# Fitting a helical minibinder to a glutamine amidotransferase domain

How do you cover a protein surface where greasy side chains lie among charges and exposed backbone? Burying hydrocarbon is favorable, but every polar group taken out of water needs a new partner. That is the problem posed by our target, the type-1 glutamine amidotransferase domain of the carbamoyl phosphate synthase small chain from Lawsonia intracellularis.

Here is the target: KIPLIVYDYGIKWNIIRLLEGAGFDPLMVPPLFSLEQVKASGAKAIFLSNGPGDPGTLIDEIQIIRELMEYYPIAGICLGHQLLGHAVGGTTRKLTFGHHGSNHPIKNLATGHIEISSQNHGFCVNFESNNDIEVTHINLNDNTLEGFIHKTKPILAVQHHPEASPGPMDSQYFFTRFKEVVLLKLGC

And here is our starting minibinder, 65 residues long: QSREFRRFLAREFLEFFIVNLARFLEEYRRFLEENGDDPEEAAEFAEFLVRMTRRWAEIIRRLLQ

Every structure and outcome we discuss is a computed prediction, with no measurement behind it. Each trial is compared with the best design so far, which we call the parent.

## Trial 1: Position 48

We begin with F to Y at position 48, in helix 2. The starting design cannot be placed reliably on the target, so the phenylalanine has no contacts we can name.

The variant ranks lower, and we keep the parent. Its placement is also uncertain, leaving the result unexplained.

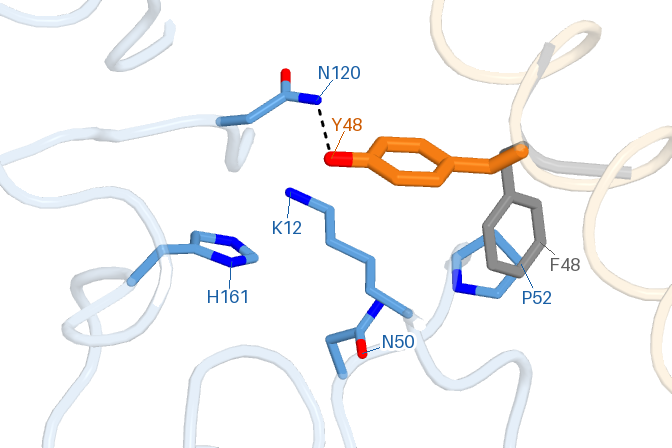
F to Y at position 48, with the old binder overlaid on the new pose, the old side chain gray, the new one orange, and target K12, N50, P52, N120 and H161 blue. These views use one predicted model apiece and draw its polar contacts as dashes; the description keeps to bonds found in a majority of the models.

## Trial 2: Position 20

Next comes N to S at position 20, in helix 1. Again, we have no trustworthy contacts for the old residue.

This design ranks far higher and becomes the parent. The binder now has a defined position, with its serine hydrogen-bonding to target D8. Perhaps asparagine's polar amide is awkward to bury here.

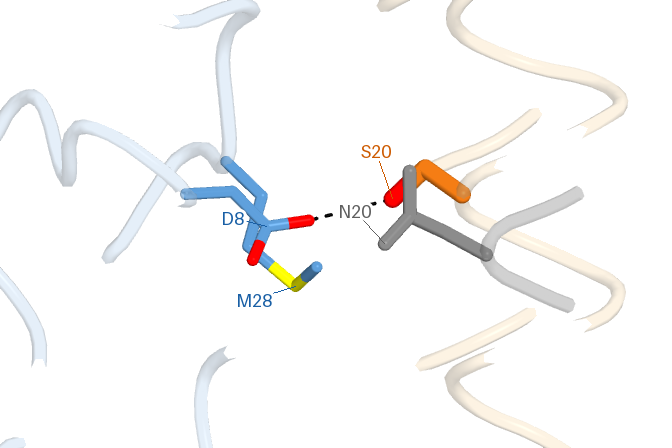
N to S at position 20, with target D8 and M28.

## Trial 3: Position 23

Now consider R to Y at position 23. The arginine forms a salt bridge with target D8 and rests against G10 in the same loop.

The substitution is predicted to be severely damaging, so arginine stays. Tyrosine still meets target G10, and binder F31 gains contact with target R17, but the salt bridge is gone. The aspartate probably needs a positive partner.

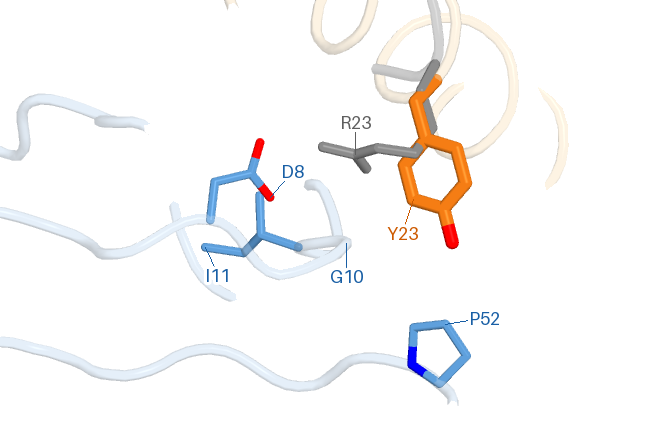
R to Y at position 23, with target D8, G10, I11 and P52.

## Trial 4: Position 56

In helix 2, we have W to Y at position 56. The tryptophan hydrogen-bonds to the backbone of target M28, in a strand.

Tyrosine ranks higher and is carried forward. It keeps that bond and adds packing against target L27 and M28. Elsewhere, binder F16 gains target M28 and V29, while binder F13 loses target Q37. The smaller ring may settle more closely against the strand.

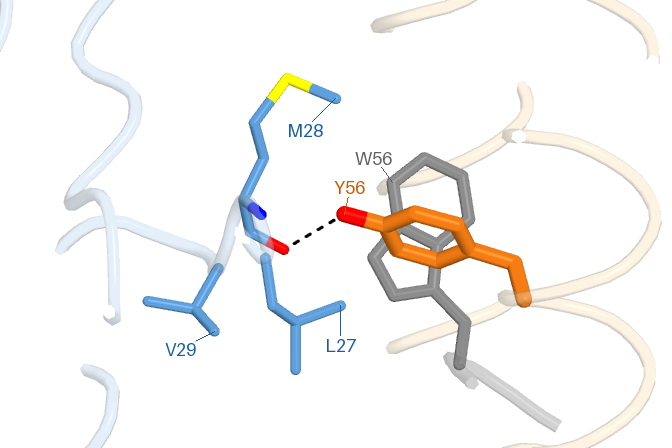
W to Y at position 56, with target L27, M28 and V29.

## Trial 5: Positions 5, 16 and 24

Three substitutions arrive together in helix 1: F to Y at position 5, F to A at position 16, and F to M at position 24. Binder F5 has no consistent partner, F16 touches target D8, M28, V29 and P30, and binder F24 covers target I11, W13, I16 and M28.

The combination is predicted to be advantageous, and all three enter the parent. The tyrosine grazes target E36, the alanine meets target P30 and F33, and the methionine keeps target I16 and M28.

Binder F13 now lies against target Q37, A40 and S41, although binder S20, E41 and R55 lose contacts with target D8, W13 and P26, respectively. Removing bulk may let the helix reseat, but we cannot credit any single substitution.

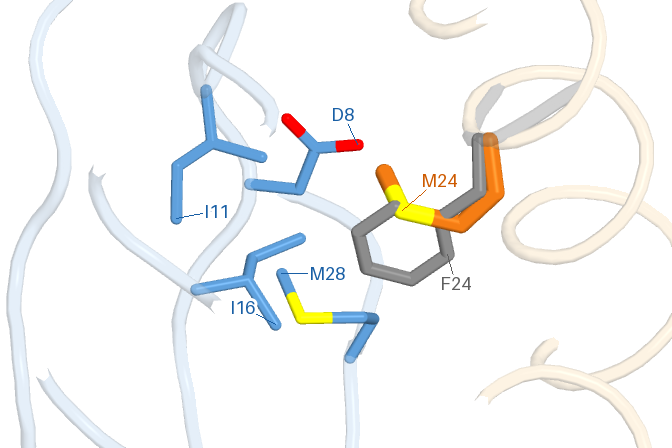
F to M at position 24, with the old binder overlaid on the new pose, beside target D8, I11, I16 and M28.

## Trial 6: Position 20

What about S to T at position 20? In this parent, serine touches target M28 and hydrogen-bonds to its backbone.

Threonine is predicted to be tolerated, with no clear gain, so serine stays. The hydrogen bond gives way to packing across target M28, V29 and P30, which may compensate.

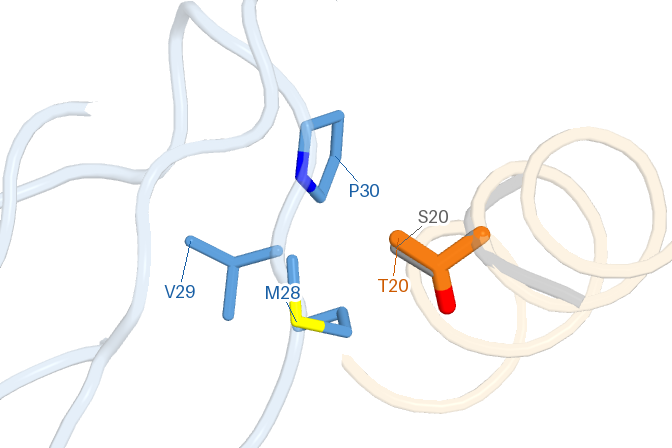
S to T at position 20, with target M28, V29 and P30.

## Trial 7: Position 48

Here we take F to M at position 48, where the ring sits against target W13, I16 and M28.

The two designs rank about equally, and the parent stands. Methionine keeps target W13 and M28 but loses I16, and binder S20 stops packing against target M28. A flexible hydrophobic chain apparently does much of the ring's job.

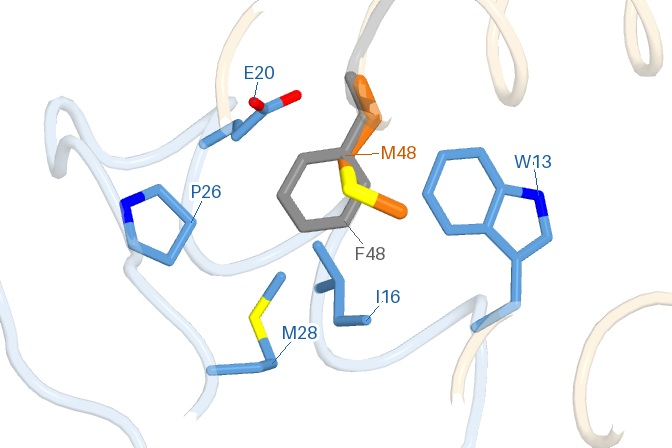
F to M at position 48, with target W13, I16, E20, P26 and M28.

## Trial 8: Position 31

Next is F to V at position 31, whose ring leans on target W13.

The ranking hardly moves, and we keep phenylalanine. Valine still reaches the tryptophan, while binder E41 gains a hydrogen bond to it and packs against both it and target R17. Those additions may offset the smaller side chain.

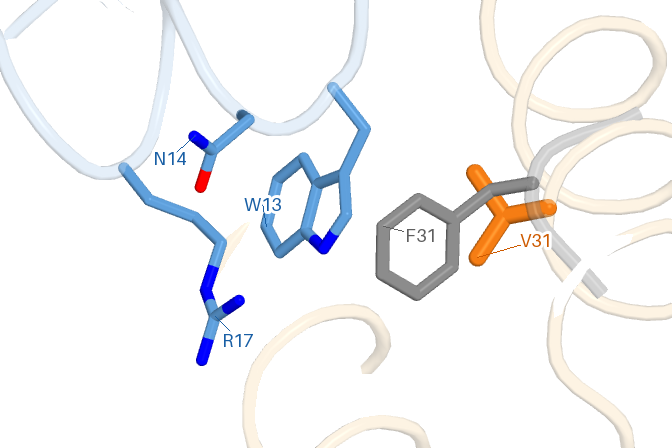
F to V at position 31, with target W13, N14 and R17.

## Trial 9: Position 5

Near the binder's amino terminus comes Y to N at position 5. The tyrosine only brushes target E36.

This substitution is predicted to be tolerated, leaving the parent unchanged. Asparagine hydrogen-bonds to target E36, which binder L9 now touches too. At the rim, such a bond probably offers little over one with water.

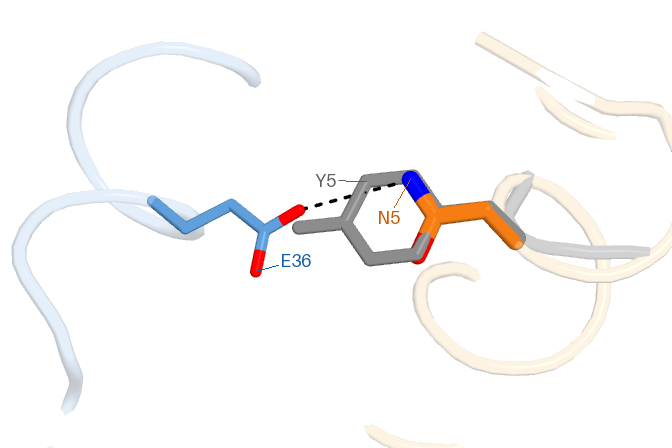
Y to N at position 5, with target E36.

## Trial 10: Position 45

Now take F to E at position 45, another ring lying against target W13.

The variant ranks lower and is set aside. Glutamate touches the tryptophan and even hydrogen-bonds to it, and binder F48 gains target P26. However, binder R23, M24 and E27 lose packing with target G10, I16 and K12, respectively. Placing a charge in this hydrophobic cluster likely costs more than the bond repays.

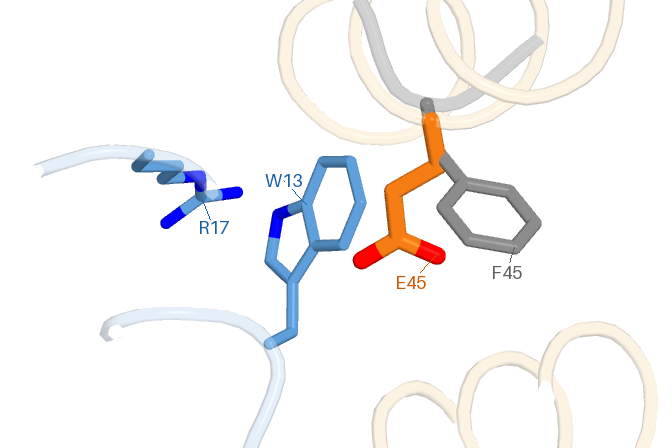
F to E at position 45, with target W13 and R17.

## Trial 11: Position 27

We turn to E to D at position 27. The glutamate runs along target I11, K12 and W13, hydrogen-bonding to the tryptophan's backbone.

Aspartate ranks about level with the parent, which we retain. The shorter chain meets target G10 and I11, near the like charge of D8. Binder R23 trades its salt bridge and other loop contacts for a backbone bond to target D8 and packing against target P31, while binder M24 gains target W13. This rearrangement seems to absorb the change.

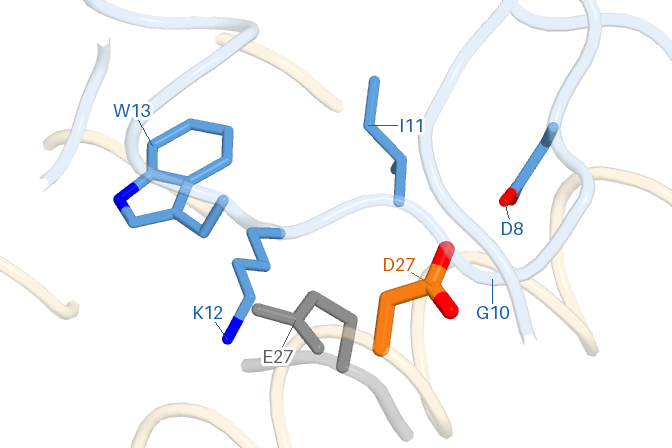
E to D at position 27, with target D8, G10, I11, K12 and W13.

## Trial 12: Positions 13, 44 and 45

This trial combines F to P at position 13, E to K at position 44, and F to R at position 45. Binder F13 covers target F33, Q37, A40 and S41. Binder E44 and F45 both touch target W13, and the glutamate also pairs with target R17, close to target E20.

Together they rank far lower, and none is kept. Proline just skims target Q37, lysine finds no lasting partner, and arginine remains against target W13. Binder V19 and S20 lose their hold on target P30 and M28, although binder M52 and L63 gain target L27 and A40. Proline may distort the helix, and the positive charges may repel target R17, but we cannot separate these effects.

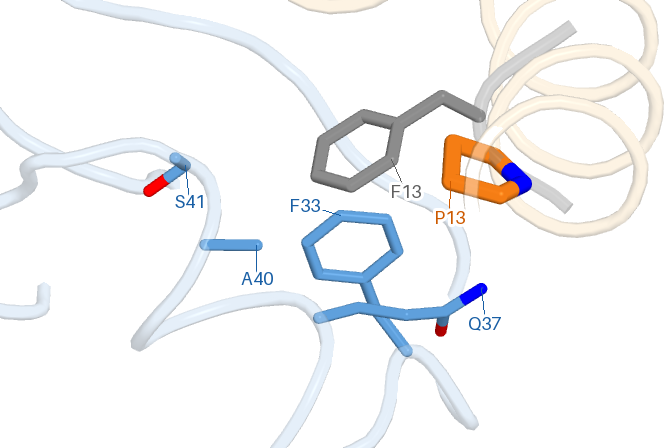
F to P at position 13, with target F33, Q37, A40 and S41.

## Trial 13: Positions 9, 27 and 52

Now we have L to G at position 9, E to R at position 27, and M to R at position 52. The leucine lightly contacts target Q37 and A40, the glutamate follows target I11 through W13, and the methionine meets target M28.

The set is predicted to be severely damaging, and the parent stays. The binder can no longer be placed reliably, so contacts offer no explanation. Glycine could loosen the helix, or either arginine could put charge where it fits poorly.

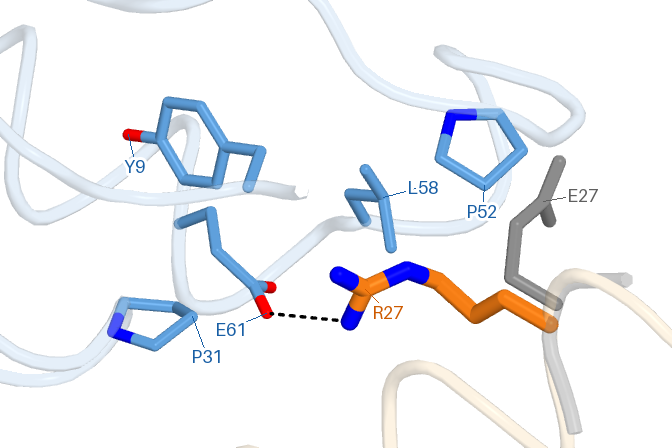
E to R at position 27, with the old binder overlaid on the new pose, beside target Y9, P31, P52, L58 and E61.

## Trial 14: Positions 13, 28 and 45

Consider F to I at position 13, Y to F at position 28, and F to H at position 45. Binder F13 covers the patch around target F33, while binder Y28 and F45 both contact target W13.

This variant ranks far lower and is dropped. No dependable arrangement of the complex emerges. Poorer packing at both patches is plausible, though no single substitution can be blamed.

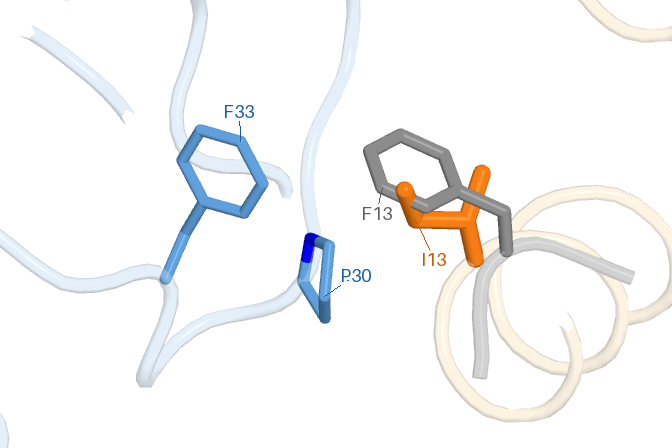
F to I at position 13, with the old binder overlaid on the new pose, beside target P30 and F33.

## Trial 15: Position 20

Here is S to I at position 20, where serine touches target M28 and bonds to its backbone.

Isoleucine is predicted to be tolerated, but does not displace the parent. It spreads over target D8, M28, V29 and P30, while binder M24 loses target I16. Packing again seems to replace the hydrogen bond, so neither smallness nor a hydroxyl appears essential in this parent.

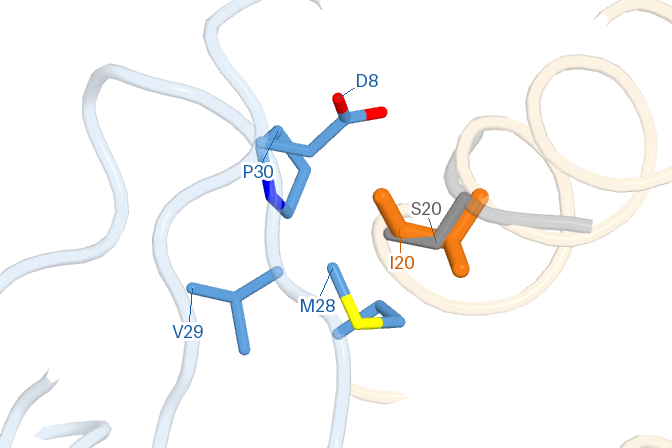
S to I at position 20, with target D8, M28, V29 and P30.

## What this target wants

The best design comes from trial 5 and ranks far higher than the start, with a confidently predicted interface. Its substituted residues are Y5, A16, S20, M24 and Y56.

Here is its sequence: QSREYRRFLAREFLEAFIVSLARMLEEYRRFLEENGDDPEEAAEFAEFLVRMTRRYAEIIRRLLQ

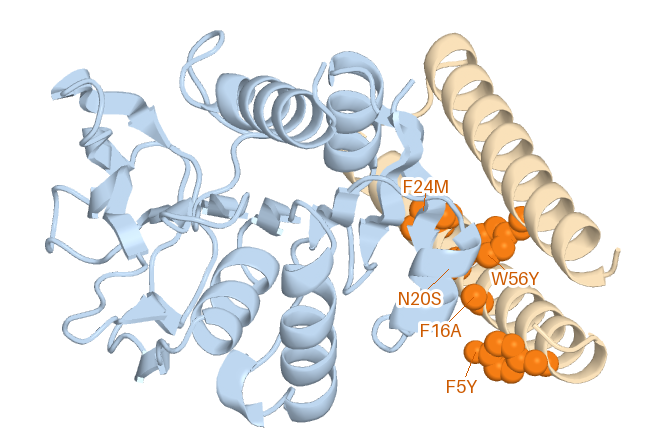
The whole final complex, with the target pale blue, the binder pale orange, and side chains that differ from the start as orange spheres.

The predictions favor a hydrophobic center. Binder Y28, F31, F45 and F48 surround target W13, while binder M24, F48 and M52 cover target M28. Valine is tolerated at position 31 and methionine at 48. Further along, binder F13 and A16 cover the patch around target F33, although neither is tested alone.

Along the target's strand, they favor tyrosine at binder position 56, combining packing with a backbone hydrogen bond. At position 20, serine ranks far above asparagine, and threonine or isoleucine can stand in for it.

Around the center, they favor complementary charges, most clearly binder R23 facing target D8. In the model, binder E41 and E44 also pair with target R17, and binder R51 and R55 with target E20 and D25.

They argue against tyrosine at position 23, glutamate at 45 and, at least in the starting design, tyrosine at 48. Helix-breaking residues and new positive charges near the center also look risky, though that evidence comes only from combined substitutions.